Substitutions in a nanobody against a VOC family virulence protein

The starting design is a 122-residue nanobody (VHH) that sits with its CDR2, CDR3 and part of its framework against a largely helical patch of the target, a VOC family virulence protein from unclassified Candidatus Rokubacteria.

Target sequence: MSNLNLDRLDHLVLTVRDVDQTCGFYQRVLGMEIETFGRGRTALRFGRHKINVERAEHPTPIHLCFITNAPLADWVEHLKACGVALRDGPVKRSGAEGPIDSIYLDDPDQNSIEVSTYPAPSQDKR

Starting design: QWQLVESGGGLVQAGGSLRLSCTASGFTDRIQNMGWYRQTAGNEREWVAAIVKKGFPEYADSVKGRFTISRDNAKNTVYLQMNSLKPEDTAVYYCAAGVRKSSGTITLKRYWGQGTPVTVSS

Structure prediction before any mutation:
């Protein structure tokens, strides 16, 4: 008898008012790739991960946190260049593997997007 | 060589129209999105419009309903149709391309054209 376990989150489904609008935003602002799969379904890909995007007339906003290896200051400058308001941050938060630094923005459906980095192993400034 | 070449700027009366175009050459298979920015003297570049490879357009609030961005993927060319122009649209307009750094990575590297001046007189 095997041990029952969940290995990882394979994908999630994001419901949105306009799939084309959301996919354009996530590709331009977050650098995700747009993929069509199955019978005309749409996904956003980044690294090893996938977000399926589906239309709903009244989507309920959710909160998504993404980890980046790039400095958050570079992300802040990038968001400014994209015409995207920084809602909050940089601020310290708790991630799944320990403390993170985070910034926040909103997508077209008011989903909260958190972009976060784990501190370098040697953070002498602390 | 990698290039973005803009054209179509000029002088136009308020209420008039201009059509800008921008053609990319070089590493065009790695372009994820193209778009337009504008800059007035003493100010930072302001985002105007963008379009991803699948033709999903986005606009700054200040130009919605007046400007239309479109893309010809076969020619790696993006167009900005500017209608109902106002004096405050006077700026140097820059084409920009978001380029994937390598296959299998997501990158937000942005490349710029030389700029094309647009003057809207009252």

All structures and binding effects described here come from computation, not experiment. Residues are numbered sequentially along each chain, without an antibody numbering scheme.

In CDR2, binder A50, V52, F56 and E58 line the target helix that carries D20, G24, Q27 and R28, with E58 forming a salt bridge to R28. Framework residues Y37, E44 and W47 meet target A81, K80 and C82, respectively, on a second helix. In CDR3, L108 lies against target L30, G31, W75 and H78, and binder R110 hydrogen-bonds to H78.

1. G98Q adds a side chain at a CDR3 position with no stable target contact. When it is introduced into the starting design, predicted binding improves. Q98 only grazes target Q27, R28 and H78, and binder L108 loses its contact with target G31, so the contacts do not readily explain the gain. Replacing a flexible glycine may steady the loop. G98Q is carried forward.

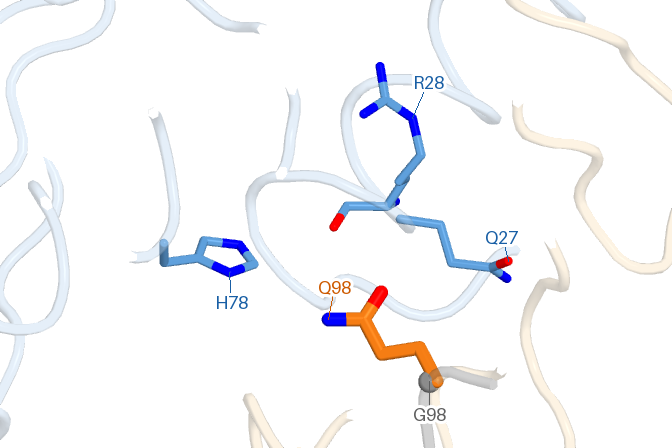
G98Q beside target Q27, R28 and H78, with the old side chain in gray, the new one in orange and target residues in blue. Each close-up shows one of several predicted models, with close polar atoms joined by dashes; the discussion ignores those that don't recur across predictions.

2. F56I and E58R alter CDR2, where F56 now rests on target D20 and Q21, while E58 touches target F25 and pairs with R28. After these substitutions, the binder is predicted to show a large loss in affinity relative to the best design so far. It has no reliable modelled position on the target. Placing a positive charge opposite target R28 is a plausible cause, although loss of the aromatic ring may contribute. Neither substitution is kept.

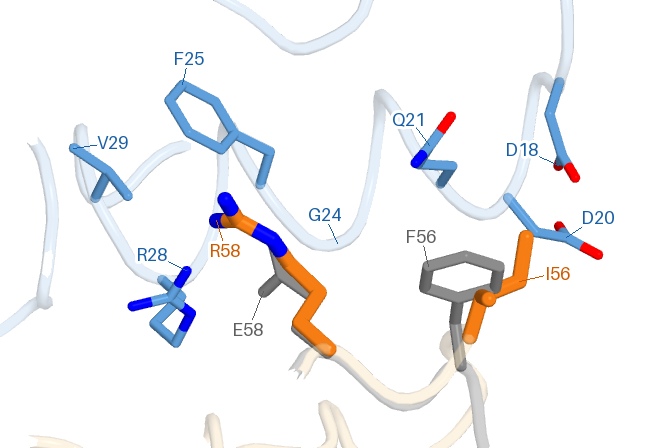
F56I and E58R, laid onto the earlier design's pose, near target D20, Q21, F25 and R28.

3. R110V shortens a CDR3 residue that lightly touches target H78, A81 and C82. Adding it to the binder is expected to make binding weaker. V110 makes no lasting contact, and a new hydrogen bond from binder Q98 to the backbone of target R28 does not compensate. The reach or charge of arginine may matter more than its light contacts suggest, and R110 stays.

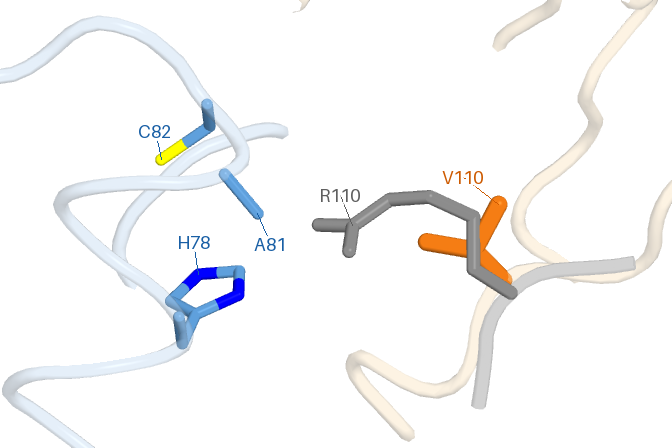
R110V near target H78, A81 and C82.

4. V52Y replaces a CDR2 valine lying against target Q27, and I106V trims a CDR3 isoleucine lying against target G31. When both are introduced, predicted binding improves greatly. Y52 hydrogen-bonds to target D20 and also covers C23, G24 and I34. V106 contacts target Q27 and G31, forming a main-chain hydrogen bond with the latter, while binder Q98 engages target R28 and binder L108 gains contact with target L30. Target G24, having no side chain, probably leaves room for a ring against the helix, but the credit cannot be divided between the substitutions. Both are carried forward.

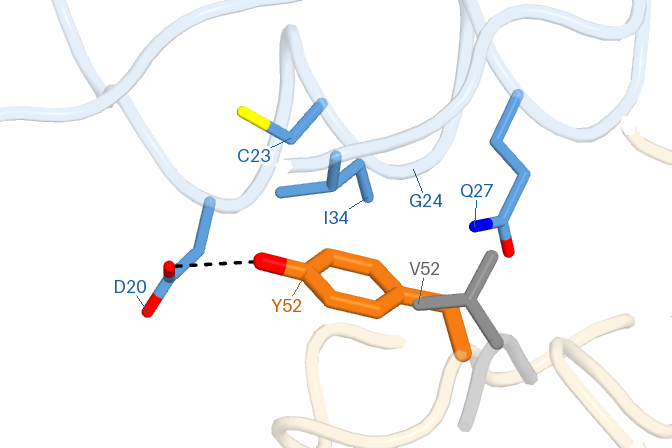
V52Y with target D20, C23, G24, Q27 and I34.

5. N33E changes a CDR1 residue that hydrogen-bonds to target Q27, and A50N enlarges a CDR2 residue that just reaches target R28. After these substitutions, modelled affinity falls far below that of the best design so far. No dependable complex emerges. The larger side chains may disturb the bond to Q27 or crowd R28, and both are discarded.

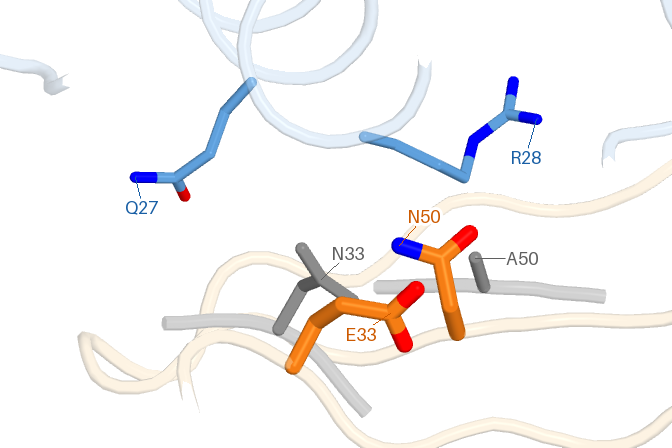
N33E and A50N beside target Q27 and R28.

6. Y52V removes the ring spanning target D20, C23, G24 and I34, and F56I removes the one against target D18, D20 and Q21. Adding the pair is expected to make binding weaker. V52 touches only target Q27, and I56 only target D20. The smaller, branched side chains apparently cover less of the helix, and both rings are retained.

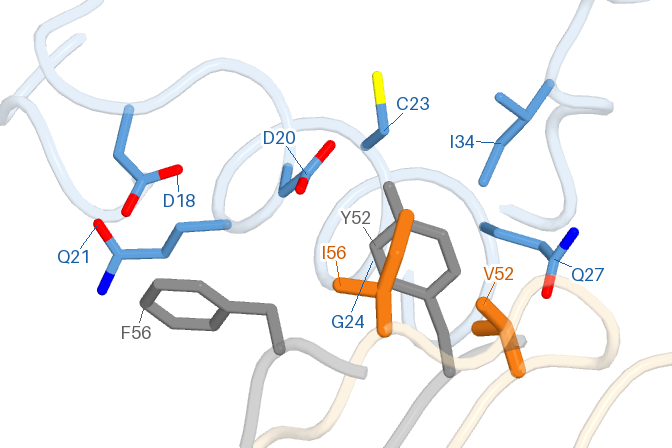
Y52V and F56I with target D18, D20, Q21, G24, Q27 and I34.

7. V106M and L108T alter CDR3, where V106 sits on target Q27 and G31, and L108 on target L30, G31, W75 and H78. When they are introduced, predicted binding is greatly weakened. The binder cannot be placed with confidence. A short, polar threonine may suit the partly hydrophobic patch poorly, though an effect of the methionine cannot be excluded. The pair is dropped.

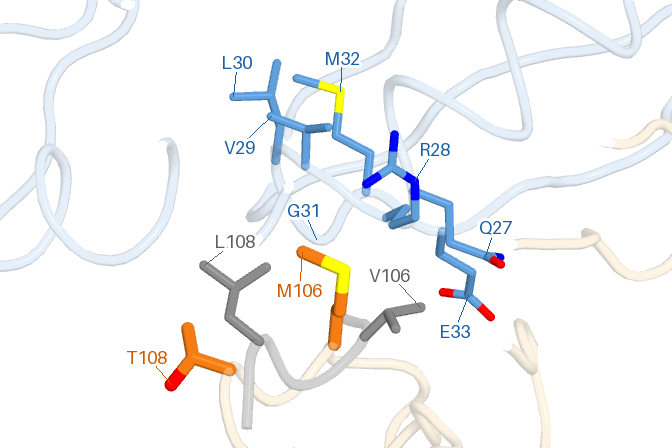
V106M and L108T, laid onto the earlier design's pose, near target Q27, L30, G31 and E33.

8. N33P and E58R replace the binder's hydrogen-bond partner for target Q27 and its salt-bridge partner for target R28. After both, the binder shows a large computed loss in affinity. Its position on the target is uncertain. Proline lacks the asparagine amide and restricts the backbone, while arginine would probably repel R28, so either could be responsible. Neither is kept.

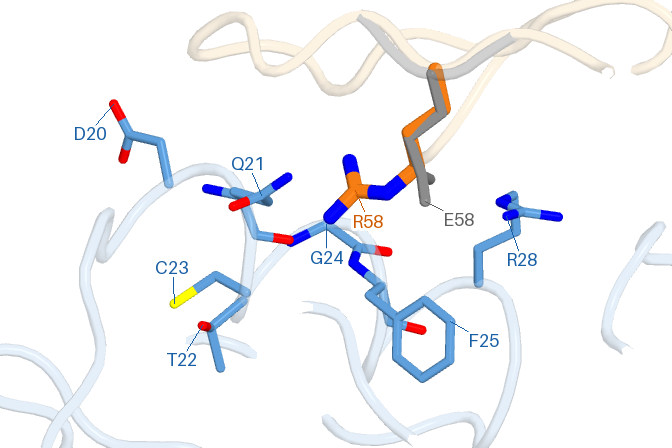
E58R, laid onto the earlier design's pose, near target Q21, G24, F25 and R28.

9. N33E again changes the partner of target Q27, now alongside G104R at a CDR3 glycine that grazes target E33. Adding these is expected to make binding much weaker. No reliable arrangement is found, so there is no evidence that the arginine pairs with target E33. The resemblance to step 5 casts suspicion on N33E without isolating it. Both are set aside.

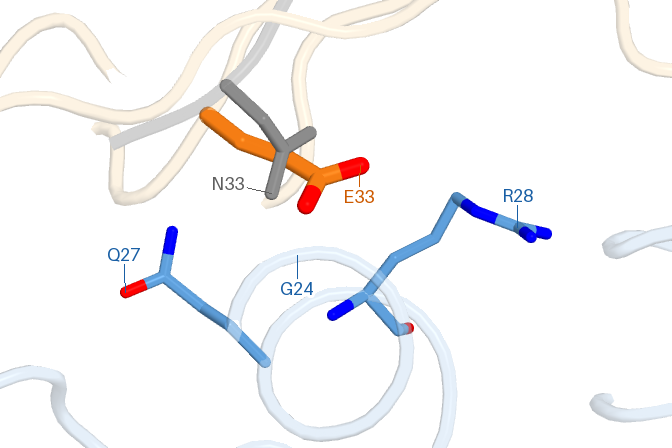
N33E near target G24, Q27 and R28.

10. Q98Y replaces a glutamine bonded to the backbone of target R28, and L108I reshapes the residue against target L30, G31, W75 and H78. When they enter the best design so far, predicted binding weakens sharply. The model yields no trustworthy interface. Tyrosine may be too bulky at the base of CDR3, or isoleucine may branch too near the backbone to fit. Q98 and L108 remain.

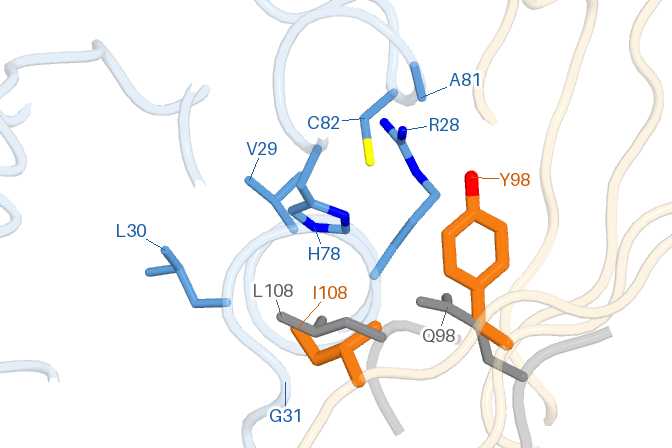
Q98Y and L108I with target R28, L30, G31 and H78.

11. V106L lengthens the side chain on target Q27 and G31, and R110Q neutralizes a residue that brushes target H78 and C82. After these substitutions, the binder is predicted to lose much of its affinity. No bound position is well defined. Losing the arginine may contribute, as step 3 suggests, but the two effects are not separated. This variant is not carried forward.

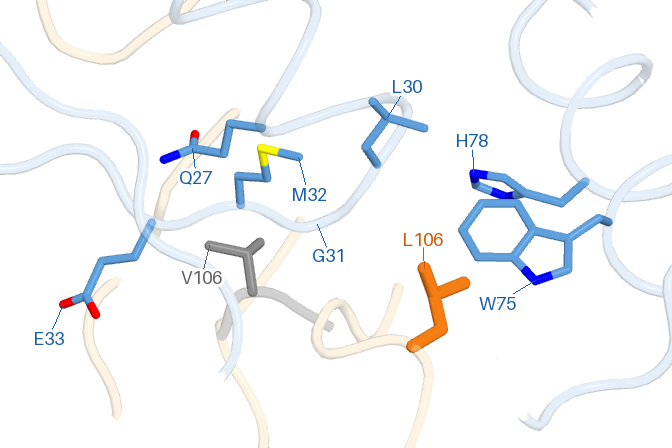
V106L, laid onto the earlier design's pose, near target Q27, L30, G31 and E33.

12. R100N replaces a CDR3 arginine in faint contact with target E33, and V106T adds polarity against target Q27 and G31. Adding both should, by prediction, make binding weaker. N100 hydrogen-bonds to target E33, and binder K54 gains a salt bridge with target D20. T106 still touches target G31, but loses the main-chain bond and the contact with Q27. The new polar contacts may not repay the loss of a charge and a nonpolar side chain. Neither substitution is kept.

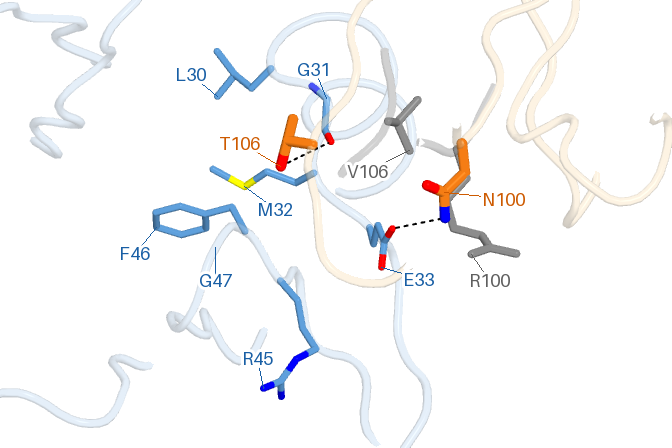
R100N and V106T near target G31, E33 and R45, with the old binder laid onto the new pose.

13. N33L removes the amide bonded to target Q27, and A50V enlarges the alanine next to target R28. When both are introduced, modelled binding is greatly weakened. L33 rests on target Q27 and R28, and V50 on target R28. Binder Y52 gives up its packing with target D20 and C23 for new contacts with G24 and R28, and binder Q32 moves its hydrogen bond from target Q27 to E33. Surrounding polar target residues with hydrocarbon while removing their bonding partners is probably costly. The pair is discarded.

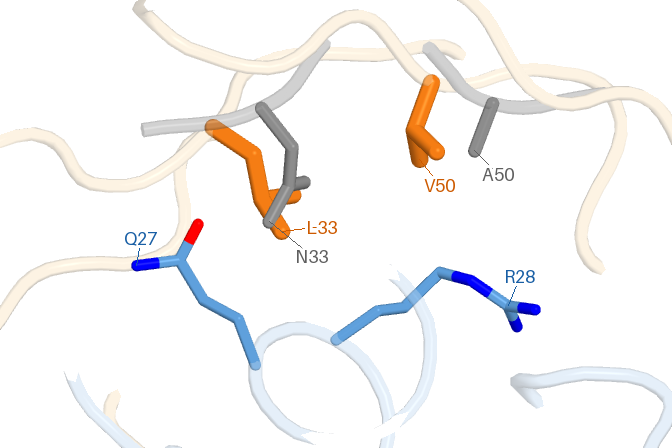
N33L and A50V beside target Q27 and R28.

14. F56R replaces the ring on target D18, D20 and Q21, and G104M replaces the glycine near target E33. After these substitutions, the binder shows a large predicted loss in affinity. Yet R56 forms salt bridges with target D18 and D20, and M104 makes a main-chain bond with target G47. Binder Q32 loses target Q27 and binder W47 loses target G83, but the contacts do not account for so large a drop. Exposed salt bridges often add little, because water competes for both charges. F56 and G104 stay.

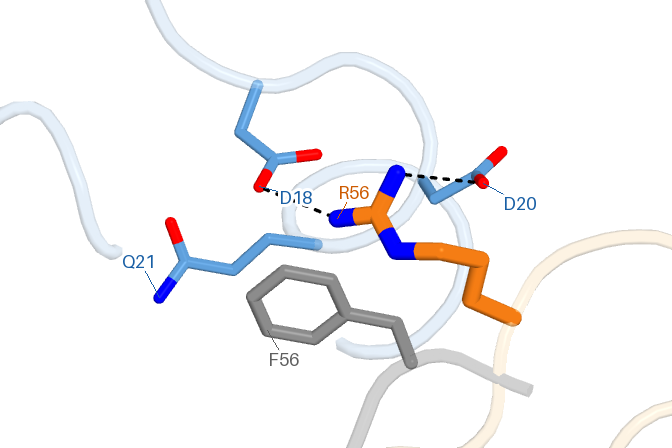
F56R with target D18, D20 and Q21.

15. Q32T shortens a CDR1 residue bonded to target Q27, and Y52M replaces the ring over target D20, C23, G24 and I34. Adding them is expected to make binding weaker. T32 touches target Q27 without a hydrogen bond, binder N33 also loses its bond to that residue, and M52 reaches only target G24. Lost polar bonds and reduced coverage of the helix are both plausible causes. Neither substitution is retained.

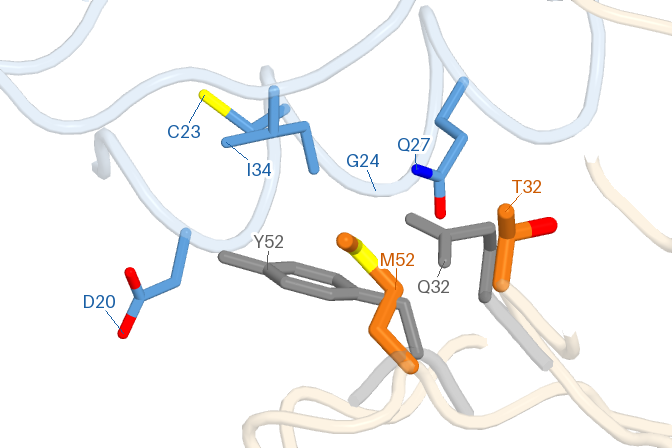
Q32T and Y52M with target D20, C23, G24, Q27 and I34.

16. P57T changes a CDR2 proline with no stable target contact, and V106L again extends the residue on target Q27 and G31. When they are introduced into the best design so far, predicted binding improves. T57 makes no lasting contact either, while L106 gives up the main-chain bond and settles on target E33 and R45. Binder Y37 and W47 gain contacts with target A81, and binder Y52 bonds to the backbone of target G24, although binder Q32 releases target Q27. Removing the proline may let the binder reseat. Because step 11 also contains V106L, the outcome appears to depend on the accompanying substitution. P57T and V106L are carried forward.

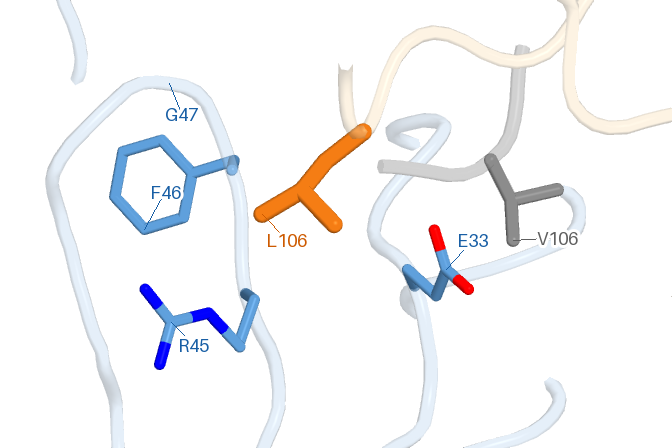
V106L near target E33, R45, F46 and G47, with the old binder laid onto the new pose.

17. F56I replaces the ring on target D20 and Q21, and R100I removes an arginine that now forms a salt bridge with target E33. After both, computed affinity lies far below that of the best design so far. I56 retains only target D20, I100 touches target G31, and binder L106 loses target R45. The main-chain bond between binder W47 and target A81 also disappears. Losing the ring and the charge pair probably loosens both loops, and the substitutions are dropped.

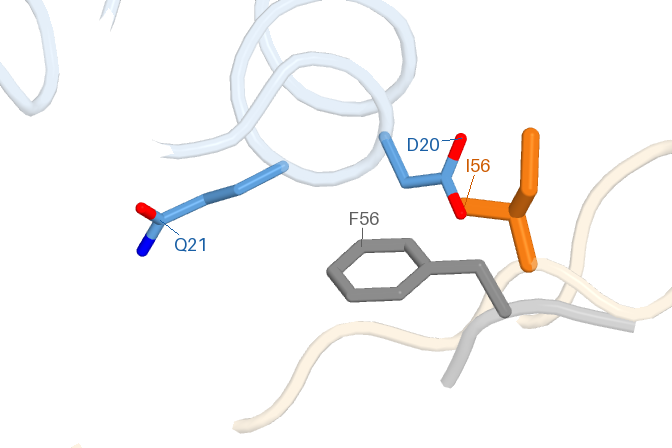
F56I beside target D20 and Q21.

18. F56I, at the same contact with target D20 and Q21, is combined with Q98D, at a glutamine now bonded to the backbone of target Q27. Adding these is expected to make binding much weaker. The binder has no reliable placement. Aspartate is shorter and cannot donate a side-chain hydrogen bond, which may compound the loss of the ring. Neither is kept.

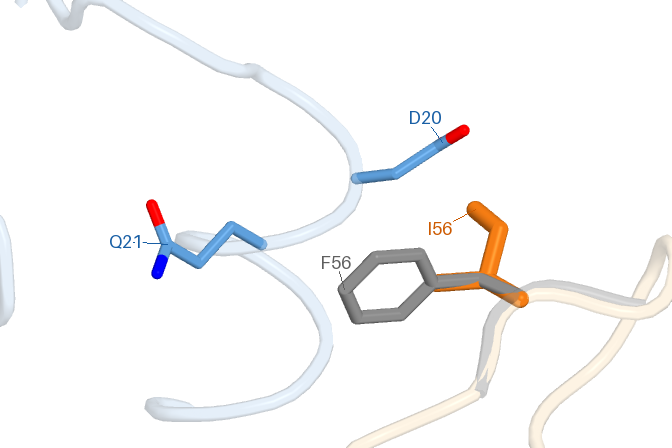
F56I, laid onto the earlier design's pose, beside target D20 and Q21.

The best design overall comes from step 16. It differs from the start by V52Y, P57T, G98Q and I106L, has a confidently modelled interface, and is predicted to bind far better.

Final design: QWQLVESGGGLVQAGGSLRLSCTASGFTDRIQNMGWYRQTAGNEREWVAAIYKKGFTEYADSVKGRFTISRDNAKNTVYLQMNSLKPEDTAVYYCAAQVRKSSGTLTLKRYWGQGTPVTVSS

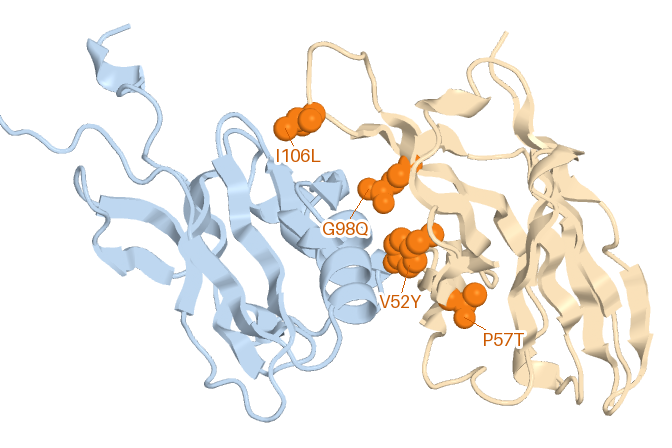
The final complex, with the target in pale blue, the binder in pale orange and side chains that differ from the start as orange spheres.

The predictions favor a binder that covers the target helix around D20 and G24 with aromatic rings, Y52 and F56, and supplies polar partners farther along it. Binder N33 and Q98 offer neutral amides to target Q27, the acidic E58 pairs with target R28, and the long R110 reaches that residue's backbone. In CDR3 they also favor a positive R100 opposite target E33 and two leucines, L106 against target E33 and R45 and L108 against target Q27 and G31. The framework aromatics Y37 and W47 hold the second helix at target A81 and C82.

The predictions disfavor a positive charge at binder position 58, larger residues at 50 or 104, loss of either CDR2 ring, and replacement of N33, Q98, R100, L108 or R110. Only G98Q and R110V are examined alone, so the other preferences are inferred from paired substitutions. Additional salt bridges or hydrogen bonds do not ensure better predicted binding when they displace existing packing and polar contacts.